User: The target is a ferroxidase from leotiomyceta.

Target sequence: MPSPLAGAKPVDLTQAQYHDLADEFLDLVLAKFEEKQDEQGEIDVEYSSGVMTVKIPNLGVYIINKQPPNRQIWLSSPVSGPRRFDYVIVSDGQDEKQDSGMGDWICIRDGQKLTDILRKETGAVLDDPSSVRN

Starting minibinder: DLEKLPSEEKRAYVEKQYEKFKAVVERIYEEQGDNIDEDEIETVTVDGKVYEYTNEEIIDLVYPLGMYFKYAPGDNETIFRFLRNFLNQK

Structure prediction before any mutation:
Amino acid sequence: MPSPLAGAKPVDLTQAQYHDLADEFLDLVLAKFEEKQDEQGEIDVEYSSGVMTVKIPNLGVYIINKQPPNRQIWLSSPVSGPRRFDYVIVSDGQDEKQDSGMGDWICIRDGQKLTDILRKETGAVLDDPSSVRN
Amino acid sequence: DLEKLPSEEKRAYVEKQYEKFKAVVERIYEEQGDNIDEDEIETVTVDGKVYEYTNEEIIDLVYPLGMYFKYAPGDNETIFRFLRNFLNQK
Repeated sequence: MPSPLAGAKPVDLTQAQYHDLADEFLDLVLAKFEEKQDEQGEIDVEYSSGVMTVKIPNLGVYIINKQPPNRQIWLSSPVSGPRRFDYVIVSDGQDEKQDSGMGDWICIRDGQKLTDILRKETGAVLDDPSSVRN
Repeated sequence: DLEKLPSEEKRAYVEKQYEKFKAVVERIYEEQGDNIDEDEIETVTVDGKVYEYTNEEIIDLVYPLGMYFKYAPGDNETIFRFLRNFLNQK
């Protein structure tokens, strides 16, 4: 199904902005999977040098990594395969986060949010980054 | 019938094809540097069949396979599925 976010334009990020946003996002992902690891000792998450691995029984190993030359986050999902995500602030009224200066990591090819893929495939629900920052 | 191969033979098959596609990616970077034309078409032959892929598509195969070889050794079904799906999209 086509998503209204397919073909959206990525934000032009400086190197510093990219690292700030990507690190903030991946820290949230890490925290969520560490929580799941504590609840379910069979889940194993590791994050080092911009590469995160999440071993989930019956699903396999997710690999999520920073890709600084492209200003992207890349996902290798054992369920749905590889996707590349750009940082996007949506201004068309479907997502009001742009007014706060926040955006989402979006796969431009199909418009899917990285947060939605992680939720659907693994059950990990990532809160709004602003809520984590308080 | 590739689907019926034992797990280690699936891995060996994927590694063989991976090296072929990786060589294409290495050539792309050697020729184009950091400014890759992701839409440019490359041809690759697999098991006697000629495939056409964009540079982006080839990188989308090679990079995750390399990541699995490095960070998730032993997940032979996932890497086999990645390659199968990649070939079947054509």

None of these binders has been made or assayed, so every structure and outcome is a prediction. What do the binder mutations Ile59→Thr and Met67→Leu do?

Model: They give a predicted gain over the starting design, and this mutant becomes the reference. In helix 2, Ile59 only grazes the target's Arg84, whereas Thr59 hydrogen-bonds to it. Leu67 keeps Met67's contact with the target's Ile63 but loses Val51 and Asn65. The new bond may outweigh the lost packing, though neither mutation appears alone.

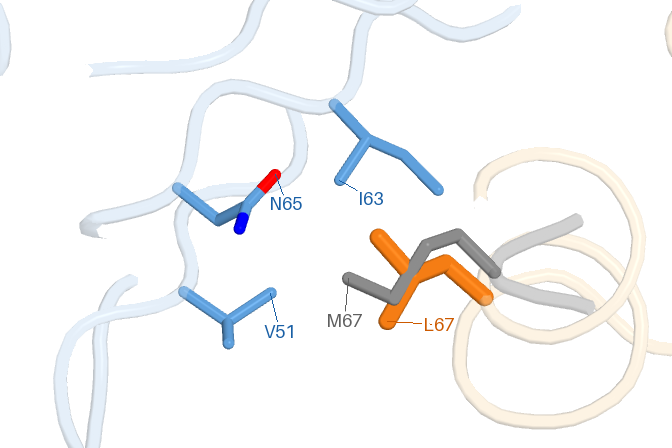
Met67→Leu beside the target's Val51, Ile63 and Asn65, with the old side chain gray, the new one orange and target residues blue. The close-ups each come from a single predicted structure, whose polar contacts are dashed; the text follows the consensus of the predictions, so the two can differ.

User: What about Pro64→Gly and Arg81→Gln?

Model: This mutant scores above the reference and replaces it. The contacts don't explain why: Gly64 hardly meets the target, Gln81 gives up Arg81's hydrogen bond to the target's Leu59 backbone, and Thr59's bond disappears. Removing a proline from helix 2 may relieve strain.

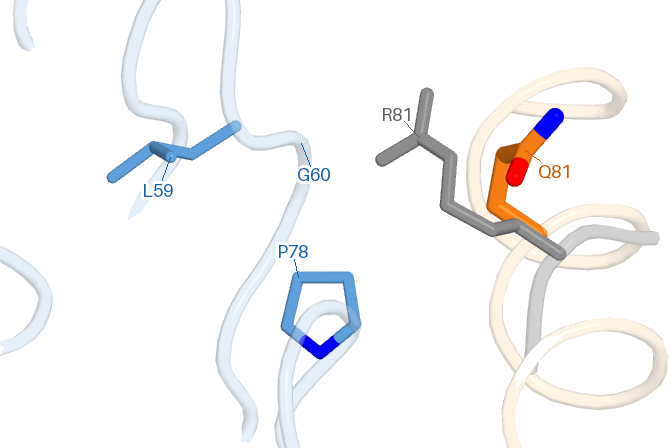
Arg81→Gln near the target's Leu59, Gly60 and Pro78.

User: And Glu56→Leu, Glu57→Val and Tyr68→Met?

Model: A large predicted loss, with a shifted pose. Tyr68, in helix 2, packs against the target's Val61, Ile63 and Ser76 and hydrogen-bonds to the backbone of Val61 and Ser76. Methionine has no hydroxyl and keeps only Ile63. Leu56 also forfeits a salt bridge to the target's Arg109, while Val57 picks up its Pro82.

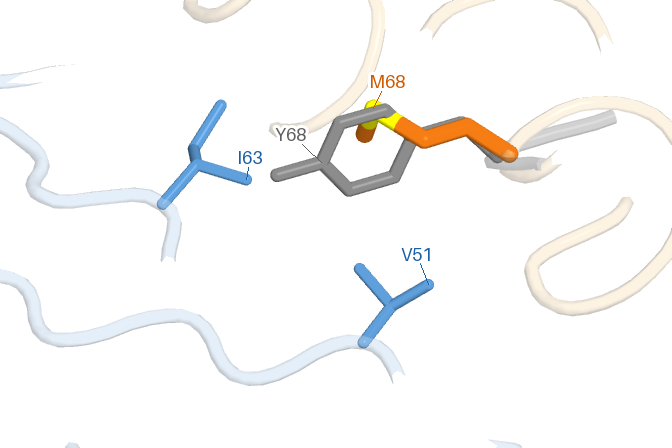
Tyr68→Met by the target's Val51 and Ile63, with the old binder overlaid on the new pose.

User: How do Glu38→Trp, Thr78→Tyr and Gln89→Trp fare?

Model: They score far below the reference, with no reliable binding arrangement. In the reference, Glu38 pairs with the target's Arg84, while Thr78 and Gln89 in helix 3 hydrogen-bond to the backbone of its Val61 and Ser80. Bulky rings may not fit these polar sites.

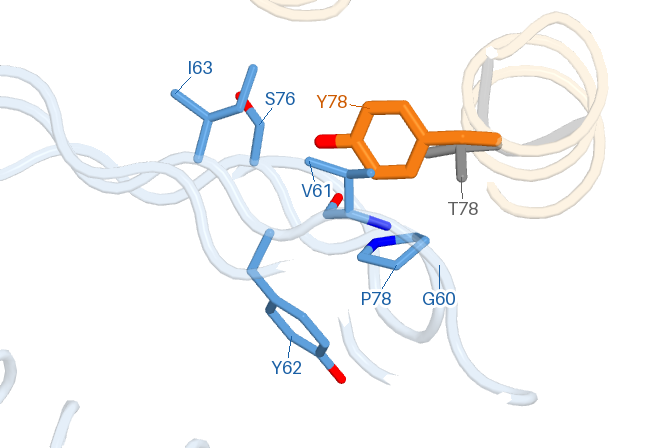
Thr78→Tyr overlaid on the earlier pose, near the target's Val61, Ser76 and Pro78.

User: What happens with Tyr68→Ala and Asn85→Gln?

Model: The predicted loss is large, and the binder's placement becomes uncertain. Alanine removes Tyr68's ring and hydroxyl, and the longer glutamine may disturb Asn85's hydrogen bond to the target's Pro78 backbone.

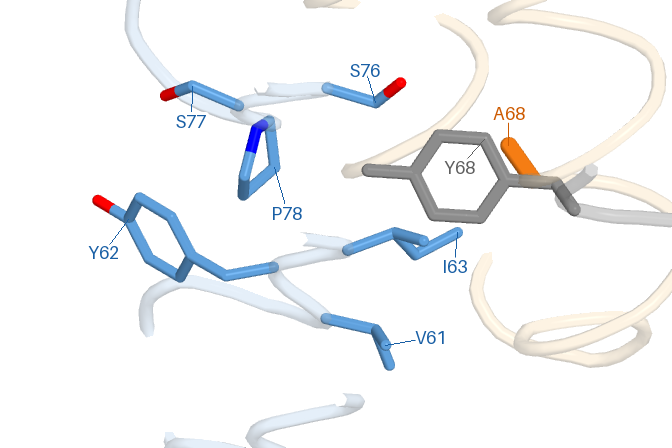
Tyr68→Ala facing the target's Val61, Ile63 and Ser76.

User: Tyr68→Pro with Phe82→Glu?

Model: It falls far below the reference, without a dependable pose. Proline can kink a helix and offers none of Tyr68's hydrogen bonds. Glutamate puts a charge where Phe82, in helix 3, lies against the target's uncharged Ser76, Ser77, Gly81 and Pro82.

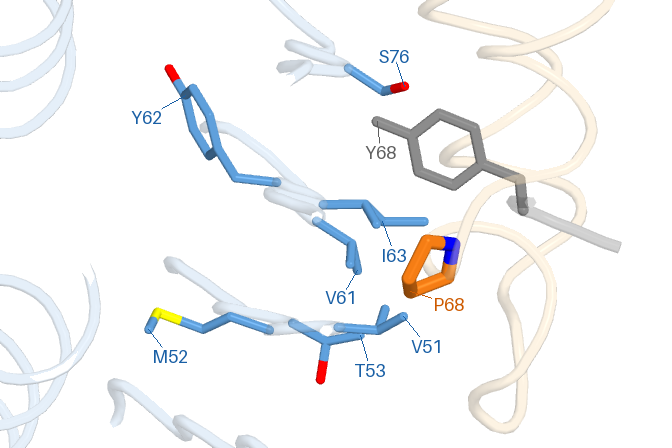
Tyr68→Pro overlaid on the earlier pose, by the target's Val61, Ile63 and Ser76.

User: What do Tyr63→Arg and Tyr71→His do?

Model: They bring a large predicted loss and no trustworthy complex. Tyr63 rests on the target's Trp74 and hydrogen-bonds to its Gln67, while Tyr71 covers its Val51. More polar replacements probably suit those hydrophobic surfaces less well.

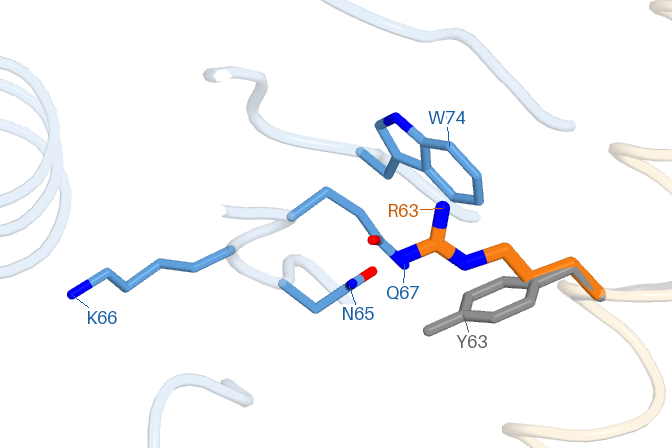
Tyr63→Arg overlaid on the earlier pose, near the target's Asn65, Gln67 and Trp74.

User: How about Gly64→Ala and Phe82→Met?

Model: That mutant scores below the reference. Ala64 merely brushes the target. Met82 holds the target's Ser76 and Gly81 but loses Ser77 and Pro82, suggesting that a flexible chain covers this patch less well than a flat ring.

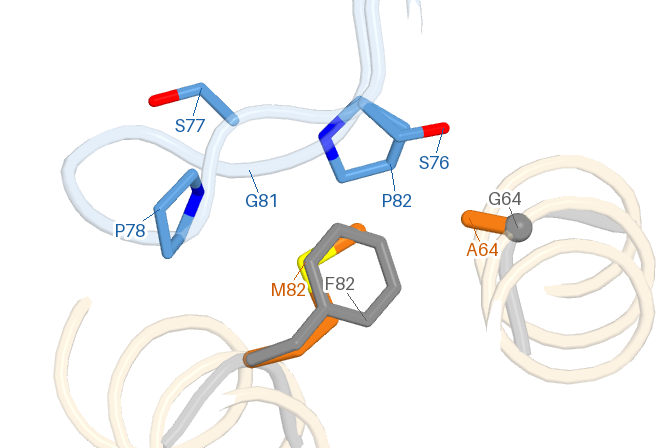
Phe82→Met and Gly64→Ala beside the target's Ser76, Ser77, Gly81 and Pro82.

User: And Glu56→Lys with Asp60→Leu?

Model: The prediction shows a large loss, and no convincing pose emerges. Glu56 and Asp60 form salt bridges to the target's Arg109 and Arg84, respectively. Removing both acids and adding a positive charge probably turns attraction into repulsion.

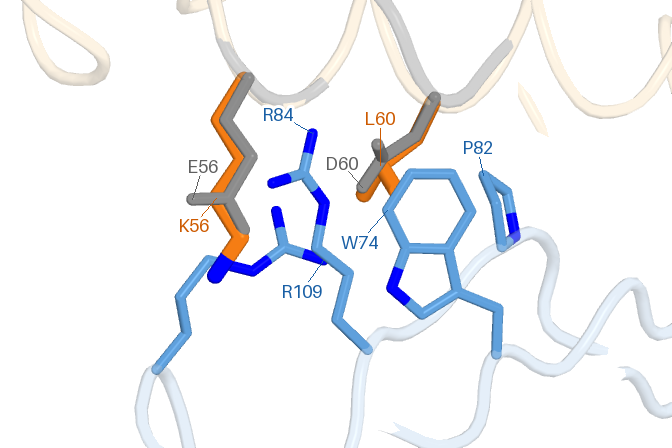
Asp60→Leu and Glu56→Lys overlaid on the earlier pose, by the target's Arg84 and Arg109.

User: What about Ala23→Ser and Asn85→Arg?

Model: This one scores far below the reference and cannot be placed with confidence. Ala23, in helix 1, has no lasting target contact, so the likelier cause is losing Asn85's bond to the target's Pro78 backbone. An effect on the binder's fold remains possible.

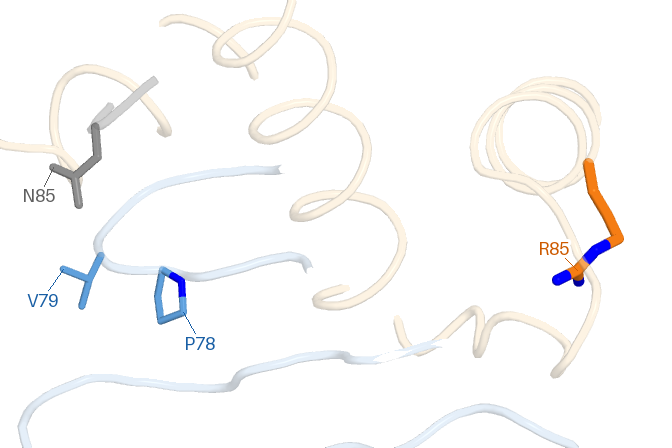
Asn85→Arg overlaid on the earlier pose, near the target's Pro78 and Val79.

User: Leu67→Tyr, Tyr68→Phe and Thr78→Tyr?

Model: Together they cause a large predicted loss, leaving the pose unresolved. Phe68 lacks the hydroxyl for bonding to the target's backbone, and the new tyrosines may crowd the target's Ile63 and Val61, where Leu67 and Thr78 sit.

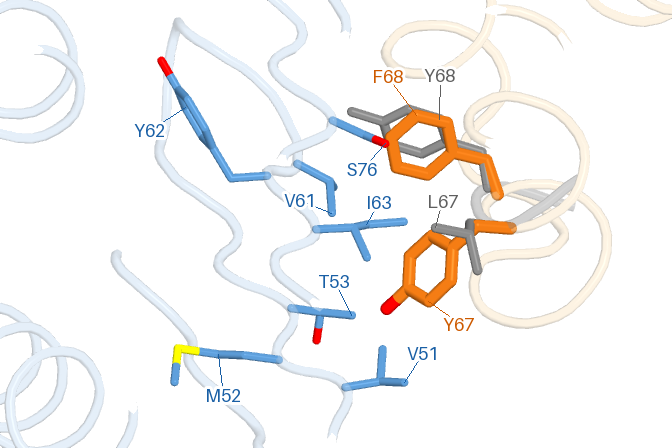
Leu67→Tyr and Tyr68→Phe overlaid on the earlier pose, by the target's Val51, Val61, Ile63 and Ser76.

User: And Tyr68→Phe with Phe82→Met and Asn85→Arg?

Model: It lands far below the reference, again with no reliable pose. Tyr68's hydroxyl, Phe82's ring and Asn85's amide all go, and all engage the target around Ser76 to Pro78. Each mutation also appears in another losing mutant, so blame can't be assigned.

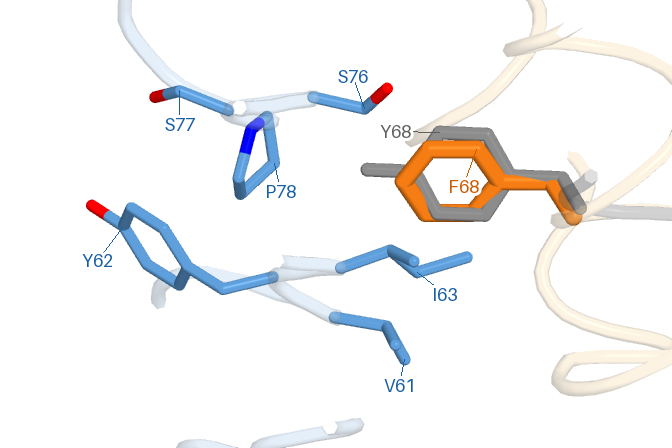
Tyr68→Phe facing the target's Val61, Ile63 and Ser76.

User: What do Gly64→Ser, Leu67→Met and Gln81→Arg do?

Model: They produce a predicted gain, making this the new reference. Ser64 adds a small hydroxyl that hydrogen-bonds to the target's Ser76, which glycine only skims. The restored Met67 spans the target's Val51, Ile63 and Asn65, and the restored Arg81 reaches the backbone carbonyls of its Asn58 and Leu59. Any of these could contribute.

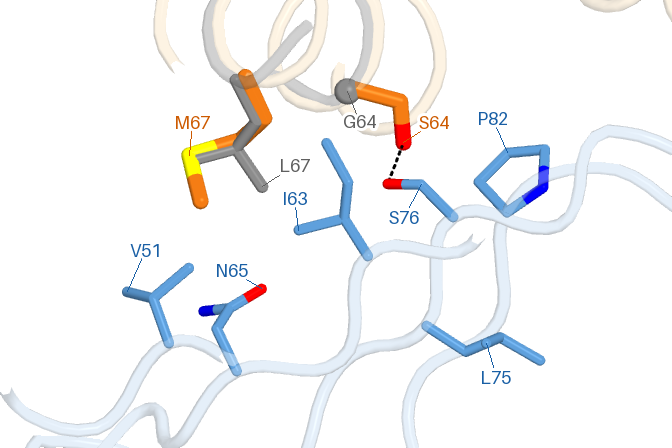
Leu67→Met and Gly64→Ser beside the target's Val51, Ile63, Asn65 and Ser76.

User: How do Leu61→Ala and Tyr71→Val fare?

Model: They score far below the new reference, with uncertain placement. Valine may be too short to cover the target's Val51 as Tyr71 does. Leu61 has little target contact, but shrinking it could loosen the binder's own packing.

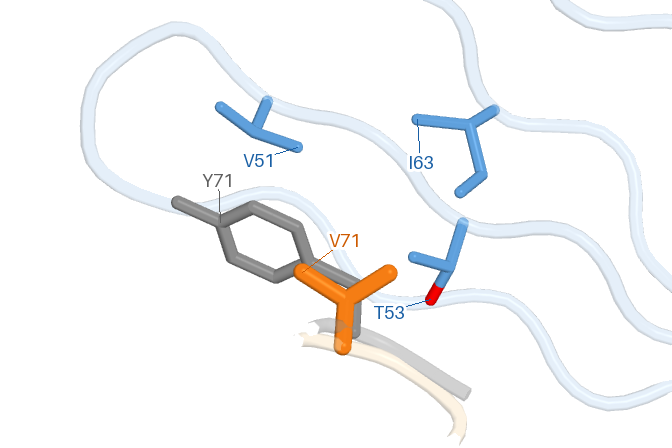
Tyr71→Val overlaid on the earlier pose, near the target's Val51, Thr53 and Ile63.

User: Asp60→Glu, Thr78→Lys and Phe82→Ser?

Model: The result is a large predicted loss. Glu60 keeps the salt bridge to the target's Arg84 and adds one to Arg109. However, Lys78 trades Thr78's hold on the target's Val61 for packing against Leu59 and Gly60, and Ser82 loses Phe82's patch. The helix 3 mutations look like the cause.

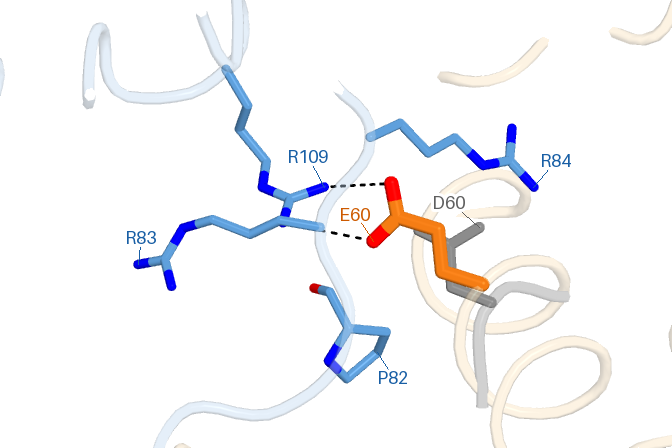
Asp60→Glu by the target's Pro82, Arg84 and Arg109.

User: What about Tyr68→Glu and Phe82→Met?

Model: The mutant scores far below the reference. Glu68 still meets the target's Ile63 and hydrogen-bonds to Ser76, but loses Val61, as does the binder's Thr78. Met82 scarcely reaches the target. Acid seems a poor substitute for a ring against this hydrophobic strand.

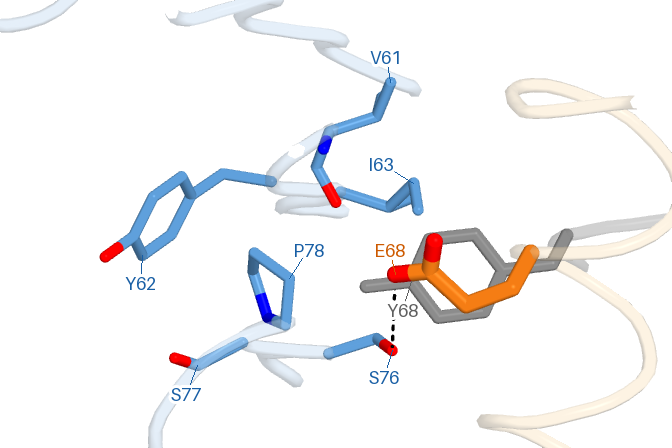
Tyr68→Glu facing the target's Val61, Ile63 and Ser76.

User: And Glu56→Ile with Asp60→Glu?

Model: The prediction is essentially unchanged, so the reference stays. Position 56 now has little contact with either side chain. Glu60 bridges to the target's Arg84 and Arg109, while the binder's Glu38 loses its bridge to Arg84. Glutamate appears acceptable at 60, supporting helix 3 as the problem in the earlier Glu60 mutant.

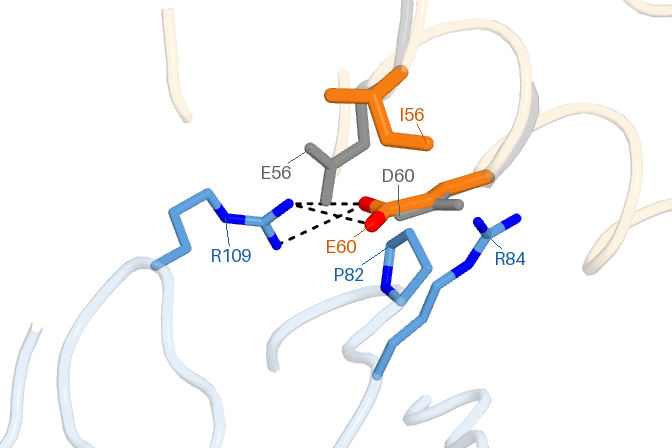
Asp60→Glu and Glu56→Ile near the target's Pro82, Arg84 and Arg109.

User: What happens with Asp60→Tyr and Ala72→Phe?

Model: A large predicted loss follows, despite added packing. Tyr60 reaches the target's Trp74 but exchanges the Arg84 salt bridge for a hydrogen bond. Phe72, in a loop, spreads from the target's Val61 onto Thr53 and Ile63, while Thr78 loses its backbone bond to Val61. The lost polar contacts may matter more than the extra surface.

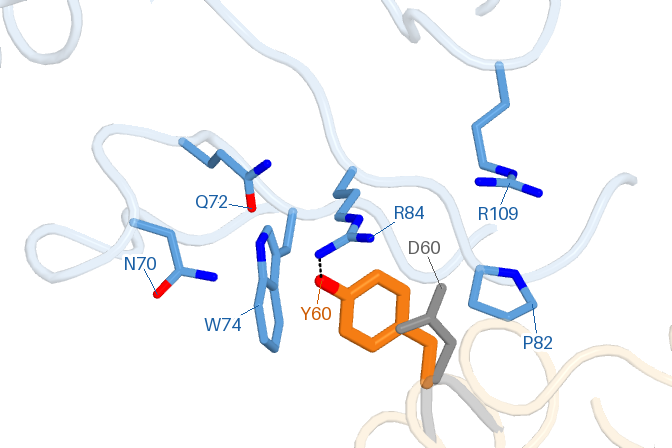
Asp60→Tyr among the target's Trp74, Pro82, Arg84 and Arg109.

User: Glu38→Arg, Leu61→Val and Gln89→Asp?

Model: This scores about level with the reference, which is kept. Arg38 puts a like charge near the target's Arg84 in place of a salt bridge, Asp89 drops the bond to the target's Ser80 backbone, and Val61 in the binder remains marginal. Those contacts appear dispensable.

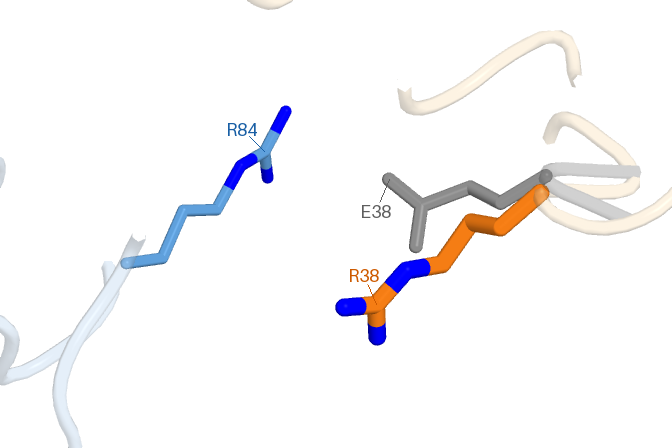
Glu38→Arg next to the target's Arg84.

User: Which design is best overall?

Model: The mutant from Gly64→Ser, Leu67→Met and Gln81→Arg. It scores far above the starting design, with a confidently predicted interface, although its only net mutations are Ile59→Thr and Pro64→Ser.

Final sequence: DLEKLPSEEKRAYVEKQYEKFKAVVERIYEEQGDNIDEDEIETVTVDGKVYEYTNEEITDLVYSLGMYFKYAPGDNETIFRFLRNFLNQK

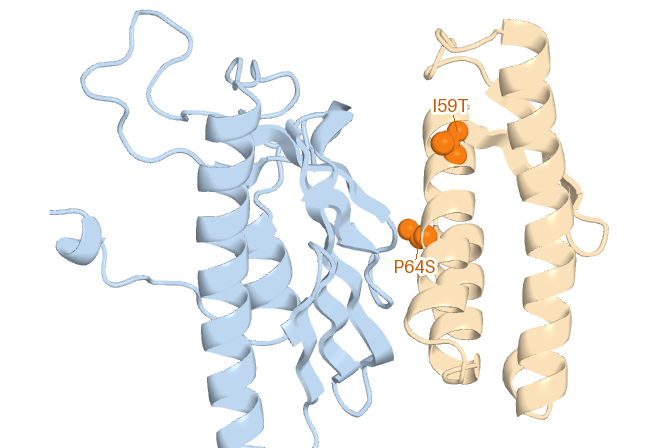
The final complex, with the target pale blue, the binder pale orange and side chains that differ from the start as orange spheres.

User: What does this target want from a binder?

Model: The predictions favor hydrophobic cover over the target's strands, secured by hydrogen bonds to its backbone. The binder's Tyr68 does both, at Val61, Ile63 and Ser76. Every mutant replacing it scores far lower, though each carries other mutations too. Around it, the favored binder residues are tyrosines at 63 and 71 for the target's Trp74 and Val51, methionine or leucine at 67 for its Ile63, and a small serine at 64 for its Ser76.

In helix 3, the predictions favor Phe82 against the target's Ser76 to Pro82 stretch, with compact, polar Thr78 and Asn85 bonding to its backbone. Arg81 adds backbone bonds, though glutamine is tolerated. Binder position 60 suits an acid facing the target's Arg84, while 38, 56 and 89 look more forgiving.

They argue against replacing the interface aromatics, adding bulk at 72 or 78, lengthening Asn85, or removing the negative charge at 60. Extra contacts alone do not bring a predicted gain in binding.